# Designing a minibinder against a polyketide cyclase

A phenylalanine sits on a loop of our target, a polyketide cyclase from Propionibacteriaceae, with its ring held against both helices of an 83-residue minibinder. From there the site extends across neighbouring loops to the target's own helices.

Target sequence: MAPFSAAHTIRIDVPPGRVHPLIDNLFRWPEWSPWDHADPGLERQFSGAEFGIGAEYAWQGDRRGGAGNLSITESTPFWITIDIHLDRPWRSHSRMRFIVLPGNDQTTTELVWTMTQETTGLSFLSALSLNMEAVIGTLFKESLGRIKEIAENPRSAS

Starting binder: SDLAIELFIHLMEFMNNASDLEDEFERKLAEIRRRHGDSEDAEEEIEELKEDIKKGYKGLVKDLNKKVKRFRRKREELERERR

Modelled complex:
Amino acid sequence: MAPFSAAHTIRIDVPPGRVHPLIDNLFRWPEWSPWDHADPGLERQFSGAEFGIGAEYAWQGDRRGGAGNLSITESTPFWITIDIHLDRPWRSHSRMRFIVLPGNDQTTTELVWTMTQETTGLSFLSALSLNMEAVIGTLFKESLGRIKEIAENPRSAS
Amino acid sequence: SDLAIELFIHLMEFMNNASDLEDEFERKLAEIRRRHGDSEDAEEEIEELKEDIKKGYKGLVKDLNKKVKRFRRKREELERERR
Repeated sequence: MAPFSAAHTIRIDVPPGRVHPLIDNLFRWPEWSPWDHADPGLERQFSGAEFGIGAEYAWQGDRRGGAGNLSITESTPFWITIDIHLDRPWRSHSRMRFIVLPGNDQTTTELVWTMTQETTGLSFLSALSLNMEAVIGTLFKESLGRIKEIAENPRSAS
Repeated sequence: SDLAIELFIHLMEFMNNASDLEDEFERKLAEIRRRHGDSEDAEEEIEELKEDIKKGYKGLVKDLNKKVKRFRRKREELERERR
């Protein structure tokens, strides 16, 4: 599969300090990530740092959940970088970055998500055109909207 | 929400089916090589195999695109009703 990149942005009506922990703390990801809920039998392991750089998450499931791991490799007040290593359905490596910036009036946040696929393990199909960007982008747009809802309505998030 | 989970499940179905198709290609390619080596007959069979696999893949992409379109329609309906 040829390398791809995608980016989406959303405005959130709370300051960055209310948004950043939803991403920087991997224990918060099930609140907004659809992939954590697709396989009822999914096994999960959290390890490494409690949050920020070195926080790690691994998962193993059936066909719906796949298998892989991810880790936070950069964490600053303004961005968080995550490396994702998929083992199933096929081996791949992707890099995500969330950019968490104050908006115009400092009471809001501009949250930018970017994703780049670094490598893939498919040999024959990798030479064919694959339109993964549209689907992955759609799922990430949904996740960003979920992050917005949680950040703006903290009591309803539990 | 439930719609986002459903779309993710469809993505995983696509990825798994594409992986199965890749495995089928590799298995059948090895079989052709065992029977014919690098002969002209082998190359003809390999080109036929490639076309079959490409056709299957295009079908998988079509199925996924239909599900993405259905998702977008459902999401628009919910946004109109929820507000």

Every structure and outcome here is computed, and no claim about binding has been checked by experiment.

The binder's first helix supplies most of the contacts, with the second running alongside. Each variant adds substitutions to the incumbent, the best design so far, and is judged against it.

## L64F and F71Y

On the second helix, L64 rests against the target's V135, and F71 against its T138 and E142. What do a new ring at 64 and a hydroxyl at 71 offer?

Result: The pair is predicted to be tolerated, and the incumbent stays. F64 still meets V135, while Y71 hydrogen-bonds to E142. That bond brings no net gain, perhaps because water already serves the glutamate well.

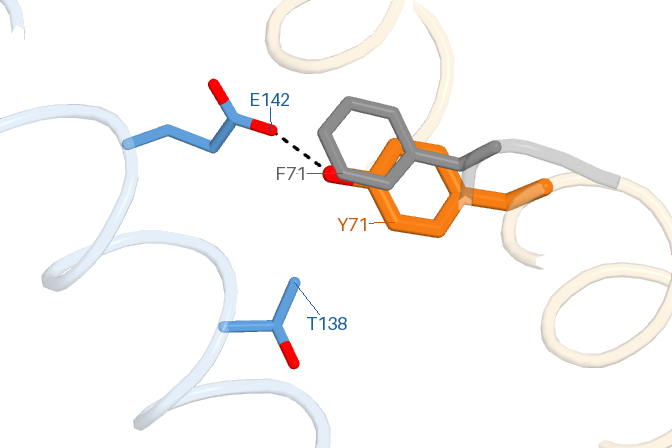
F71Y beside the target's T138 and E142, with the old side chain gray, the new one orange and target residues blue. Throughout, dashed lines are the polar contacts of just the one model drawn; only those that persist from model to model count as bonds in the text.

## F25Y and R72H

F25, on the first helix, lies against the target's loop residue F124. R72, on the second, hydrogen-bonds to the target's T138. How do tyrosine and histidine compare?

Result: This variant is a better predicted binder, and both substitutions carry forward. Y25 keeps the aromatic contact, H72 only grazes T138, and the binder's L7 gains the target's V135. These contacts neither explain the gain clearly nor single out either substitution.

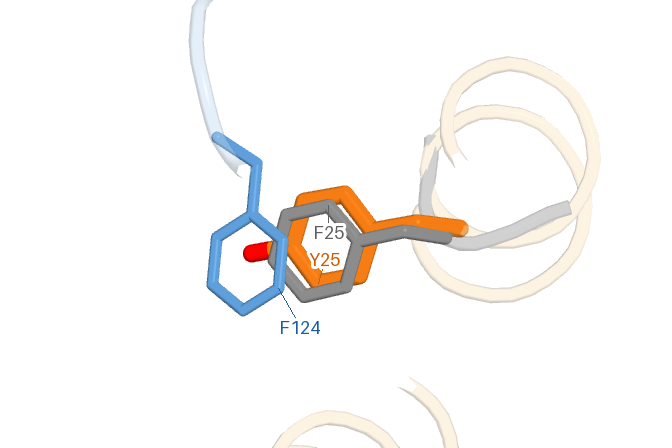
F25Y next to the target's F124.

## I9L and L21V

On the first helix, I9 touches the target's A38 and R64, while L21 just brushes its L125. Does reshaping these hydrophobic side chains matter?

Result: The variant underperforms in silico. V21 now contacts L125, but L9 loses R64. Isoleucine's branching may suit position 9 better, though valine's weaker preference for helices could also contribute.

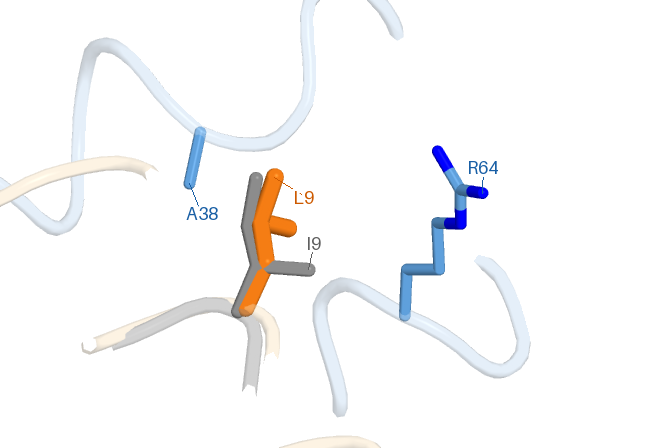
I9L with the target's A38 and R64.

## A4K

A4, at the start of the first helix, sits against the target's E142. What happens with a lysine beside that acid?

Result: A4K is predicted to diminish binding. K4 contacts the target's P34 and E142 and hydrogen-bonds to its W32 backbone, but forms no salt bridge. The binder's I5 loses P34, suggesting that the long side chain disturbs a close fit.

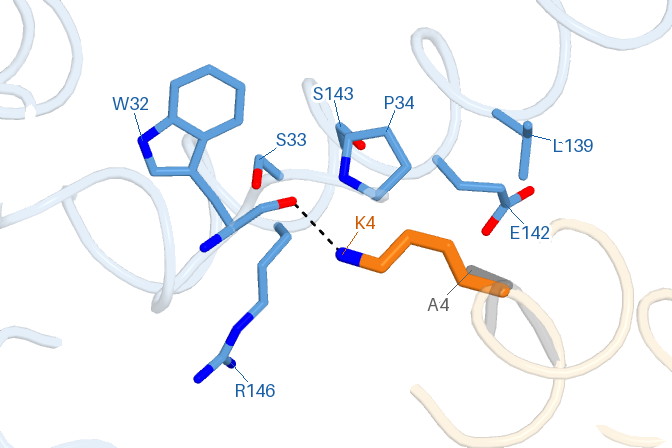
A4K among target residues including W32, P34 and E142.

## E22K and E26L

E22, on the first helix, nestles into the target's L122 to L125 loop, hydrogen-bonding to the backbone of S123, F124 and L125 and to the S123 side chain. Nearby E26 skims S123. What follows from replacing both acids?

Result: Predicted binding is essentially unchanged, so the incumbent remains. K22 retains only L122, and L26 makes no lasting contact. New contacts, from the binder's Y25 to the target's L122 and from its K58 to the target's L128, may offset the lost bonds.

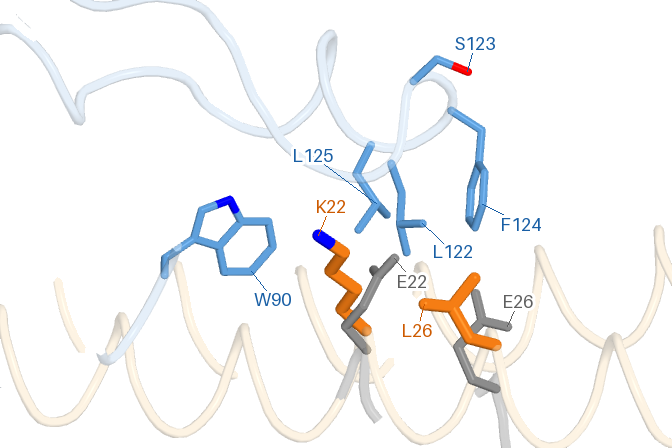
E22K and E26L by the target's L122, S123, F124 and L125.

## I5A and L64K

I5, on the first helix, covers the target's P34, H37 and A38, while L64 meets its V135. How does the interface respond to less hydrophobic residues here?

Result: The two are predicted to be tolerated but are not kept. A5 still touches H37 and A38. K64 trades V135 for a hydrogen bond to the target's N131 backbone, which may compensate for the lost packing.

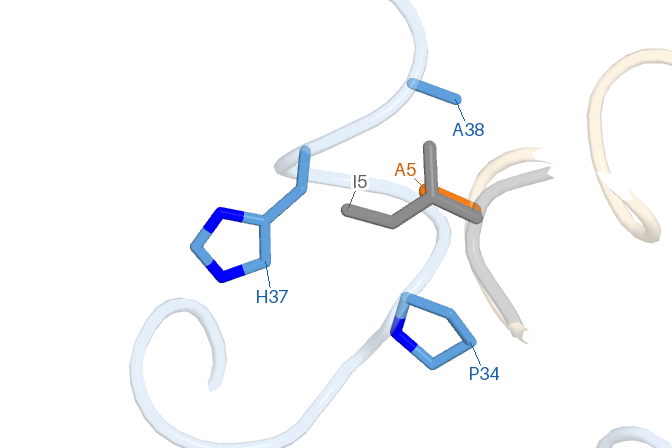
I5A facing the target's P34, H37 and A38.

## Y57G

Y57 extends from the second helix onto the target's L125, L128 and L130. What does removing its side chain do?

Result: Y57G is predicted to boost binding and joins the incumbent. G57 hardly reaches L128, but the binder's F14 now contacts that residue, and its L21 and I53 meet L125. Glycine usually destabilizes helices, so a plausible reading is that the tyrosine kept its neighbours from settling against the target.

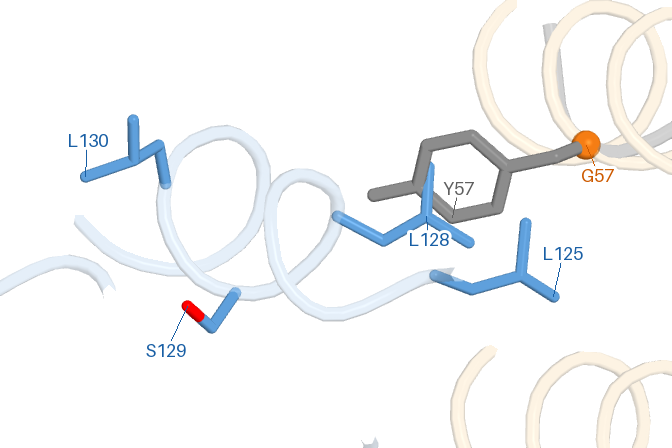
Y57G near the target's L125, L128, S129 and L130.

## M15I and R75L

M15, midway along the first helix, lies among the target's P89, W90 and M132. R75, on the second, forms a salt bridge with the target's E142. Can branched hydrophobic residues do these jobs?

Result: This is a far poorer predicted binder. I15 loses W90, and L75 gives up the salt bridge. Methionine's flexible reach and arginine's charge could each matter, and this variant cannot separate them.

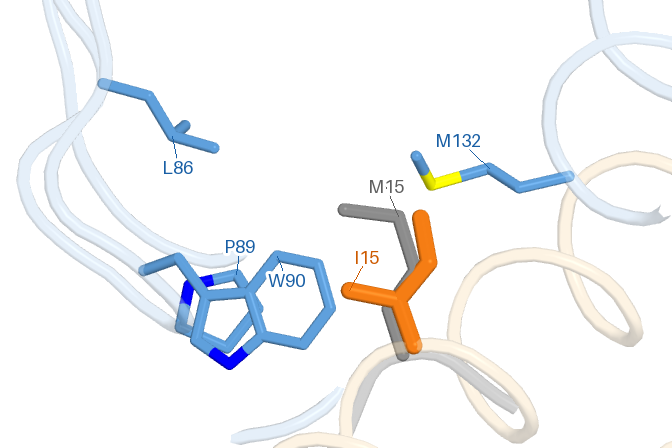
M15I with the target's L86, P89, W90 and M132.

## E22R and L64F

E22 still hydrogen-bonds to the target's S123 to L125 stretch, and L64 still touches its V135. How do arginine and phenylalanine fare together?

Result: The combination is predicted to be damaging. F64 adds the target's L130, but R22 keeps only L122, and the binder's L21, K50 and I53 lose contacts with the loop. Since the E22K variant shed the same hydrogen bonds at no net cost, this wider loosening may be the difference.

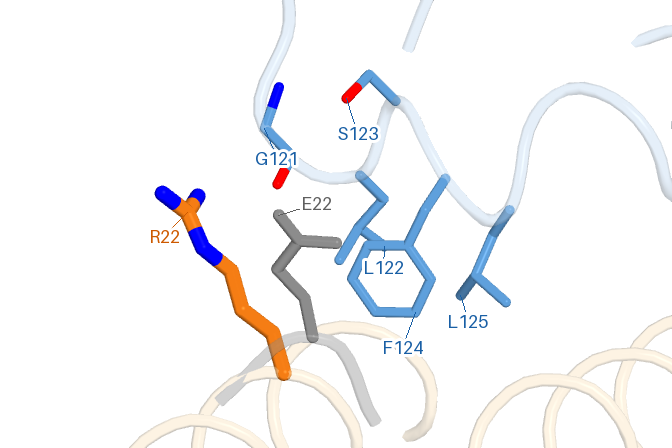
E22R beside the target's G121 to L125 stretch.

## A4L and M15L

A4 now touches the target's P34 and E142, and M15 its P89, W90 and M132. What does leucine bring to each place?

Result: Predicted binding diminishes sharply. L4 adds the target's L139 and L15 keeps methionine's partners, yet the binder's I5, N16 and L21 lose contacts. Bulk at 4, as suspected with lysine, or branching at 15 may shift the helix.

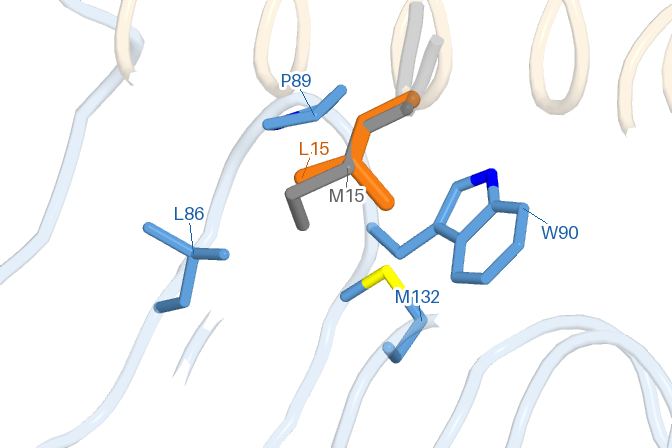
M15L among the target's L86, P89, W90 and M132.

## I5L and F71N

I5 lies over the target's P34, H37 and A38, and F71 over its T138 and E142. What comes of an isomer at 5 and a small amide at 71?

Result: The variant is a poorer predicted binder. L5 loses P34, and N71 has no stable target contact. Alanine at 5 also lost P34 in a tolerated variant, so suspicion falls mainly on the missing ring.

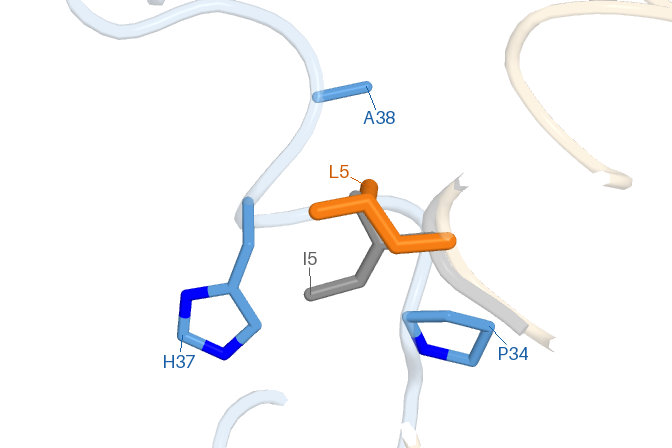
I5L opposite the target's P34, H37 and A38.

## L7M and F71D

L7, on the first helix, fits against the target's V135, T138 and L139, close to where F71 meets T138 and E142. How does this patch receive methionine and aspartate?

Result: The pair is predicted to be severely damaging. M7 retains only T138, D71 loses steady contact, and the binder's L11 parts from the target's M132 and V135. Reduced hydrophobic cover is a likely cause, possibly compounded by a negative charge near E142.

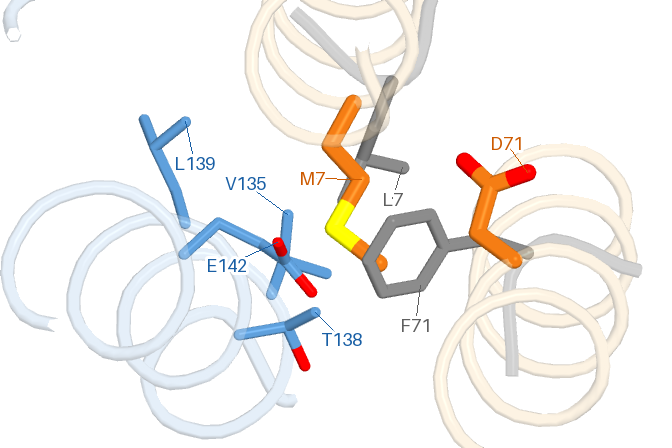
L7M and F71D with the target's V135, T138, L139 and E142.

## K54L

K54, on the second helix, flanks the target's F124. Does it matter whether lysine or leucine sits by that ring?

Result: K54L is neutral in silico and is not adopted. L54 touches F124 too, so lysine's hydrocarbon stem probably already provides what the ring needs.

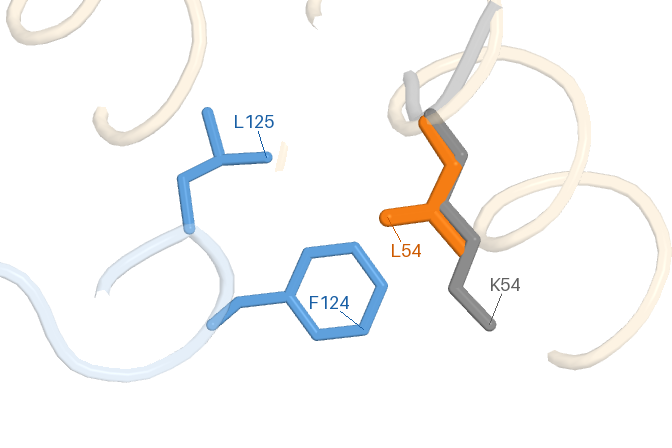
K54L alongside the target's F124 and L125.

## A18L and V68A

A18, on the first helix, has only glancing contact with the target's W90, L122, L125 and L128. V68, on the second, just grazes the target's V135. What if one grows while the other shrinks?

Result: The variant outperforms the incumbent in silico and replaces it. L18 settles against the target's W90, L122, L125 and S129, while A68 remains marginal. Filling a largely hydrophobic gap is the likelier explanation, although neither substitution is tested alone.

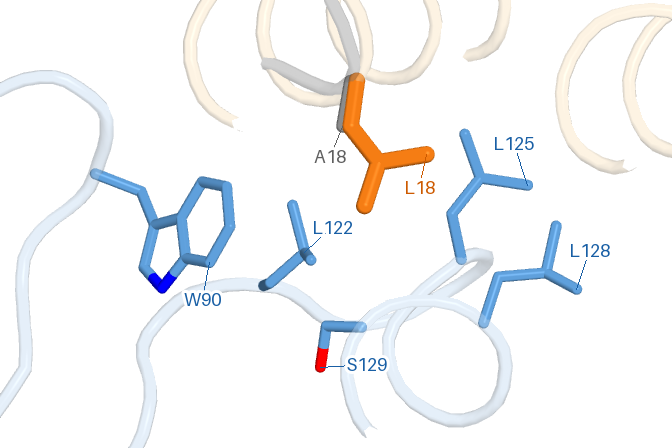
A18L amid the target's W90, L122, L125, L128 and S129.

## F8Y

F8, on the first helix, sits among the target's W35, A38 and L139. What difference does a hydroxyl make?

Result: F8Y leaves predicted binding about level, and the incumbent stands. Y8 keeps the same partners and gains no hydrogen bond to the target, suggesting that the ring does the work.

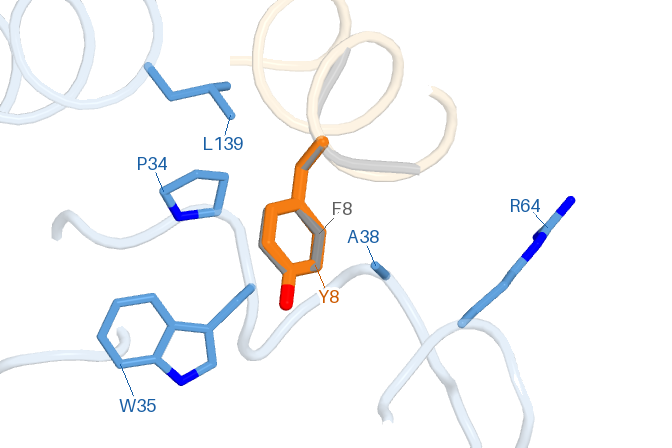
F8Y with the target's P34, W35, A38, R64 and L139.

## L7V and Y25E

L7 contacts the target's V135, T138 and L139, while Y25, far along the same helix, meets its F124. How do valine and glutamate serve?

Result: This variant underperforms badly in silico. V7 loses T138, E25 makes no stable contact, and the binder's L11, M15 and L18 each lose a hydrophobic partner. Weakening both ends may unseat the middle, and glutamate offers little to an aromatic ring.

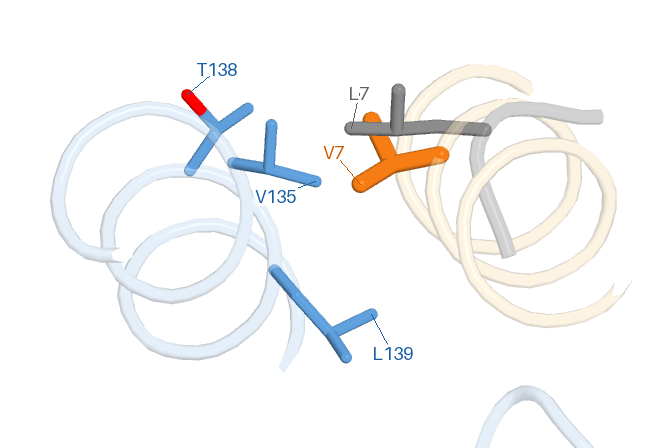
L7V facing the target's V135, T138 and L139.

## L11I and F71Y

L11, on the first helix, touches the target's M132 and V135, and F71 its T138 and E142. What do these conservative changes do?

Result: Together they are predicted to diminish binding. I11 exchanges M132 for the target's I136 and L139, while Y71 again hydrogen-bonds to E142. F71Y appeared in a tolerated variant earlier, making the changed shape at 11 the likelier cause.

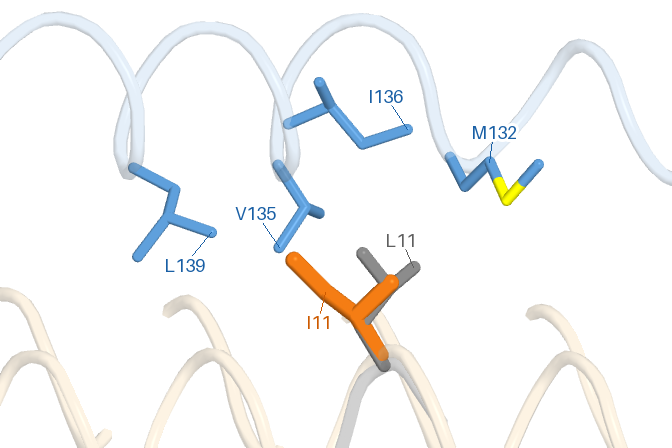
L11I with the target's M132, V135, I136 and L139.

## L11F and M15L

L11 and M15, a turn apart, share the target's M132, with L11 also reaching its V135 and M15 its P89 and W90. How do phenylalanine and leucine fit here?

Result: The variant is a much poorer predicted binder. F11 adds the target's I136 and L139, and L15 keeps the same partners, so the contacts do not explain the drop. Crowding is possible, and every variant replacing M15 fares very poorly, though always with a second substitution.

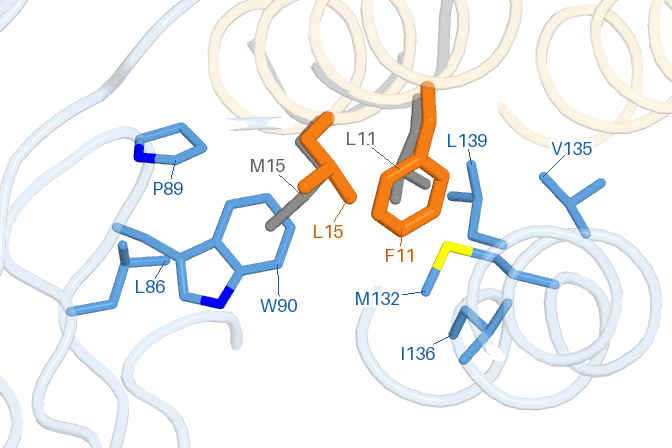
L11F and M15L with target residues including P89, W90, M132 and V135.

## What this target wants

The best design carries A18L, F25Y, Y57G, V68A and R72H. It is a far better predicted binder than the starting design, and its interface is modelled with confidence.

Final binder: SDLAIELFIHLMEFMNNLSDLEDEYERKLAEIRRRHGDSEDAEEEIEELKEDIKKGGKGLVKDLNKKAKRFHRKREELERERR

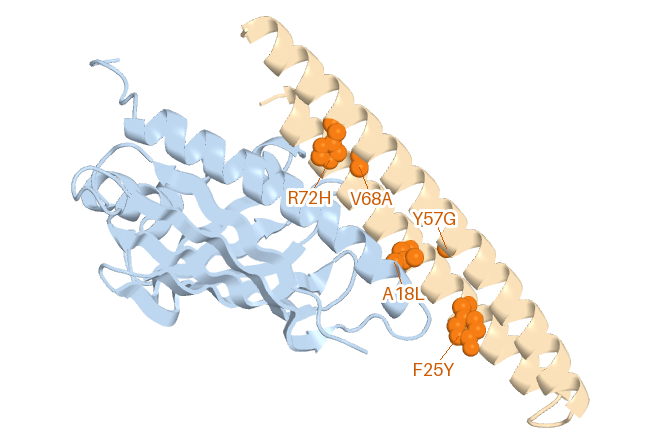
The final complex, with the target pale blue, the binder pale orange and side chains that differ from the start as orange spheres.

The predictions favor a closely fitted hydrophobic stripe along the binder's first helix. Leucines at 7 and 11 cover the target's helix around V135, an aromatic ring at 8 meets its W35, and isoleucine at 9 reaches its A38 and R64. Methionine at 15 and leucine at 18 gather around its W90. Aromatic residues are also favored at 25, against the target's F124, and at 71, against its T138 and E142. Much of this rests on paired substitutions, so individual contributions remain uncertain.

Polar contacts border that stripe. The binder's D20 and R75 form salt bridges with the target's R63 and E142, respectively, while its N16, S19 and E22 hydrogen-bond to target loops. Binder positions 5, 54 and 64 appear more forgiving.

The predictions also favor leaving room, with alanine at binder position 4 and glycine in place of tyrosine at 57. They argue against bulk at 4, reshaped side chains at 7, 11 and 15, and small polar or acidic replacements for the rings at 25 and 71. An added contact seems worthwhile only when the neighbouring residues still fit.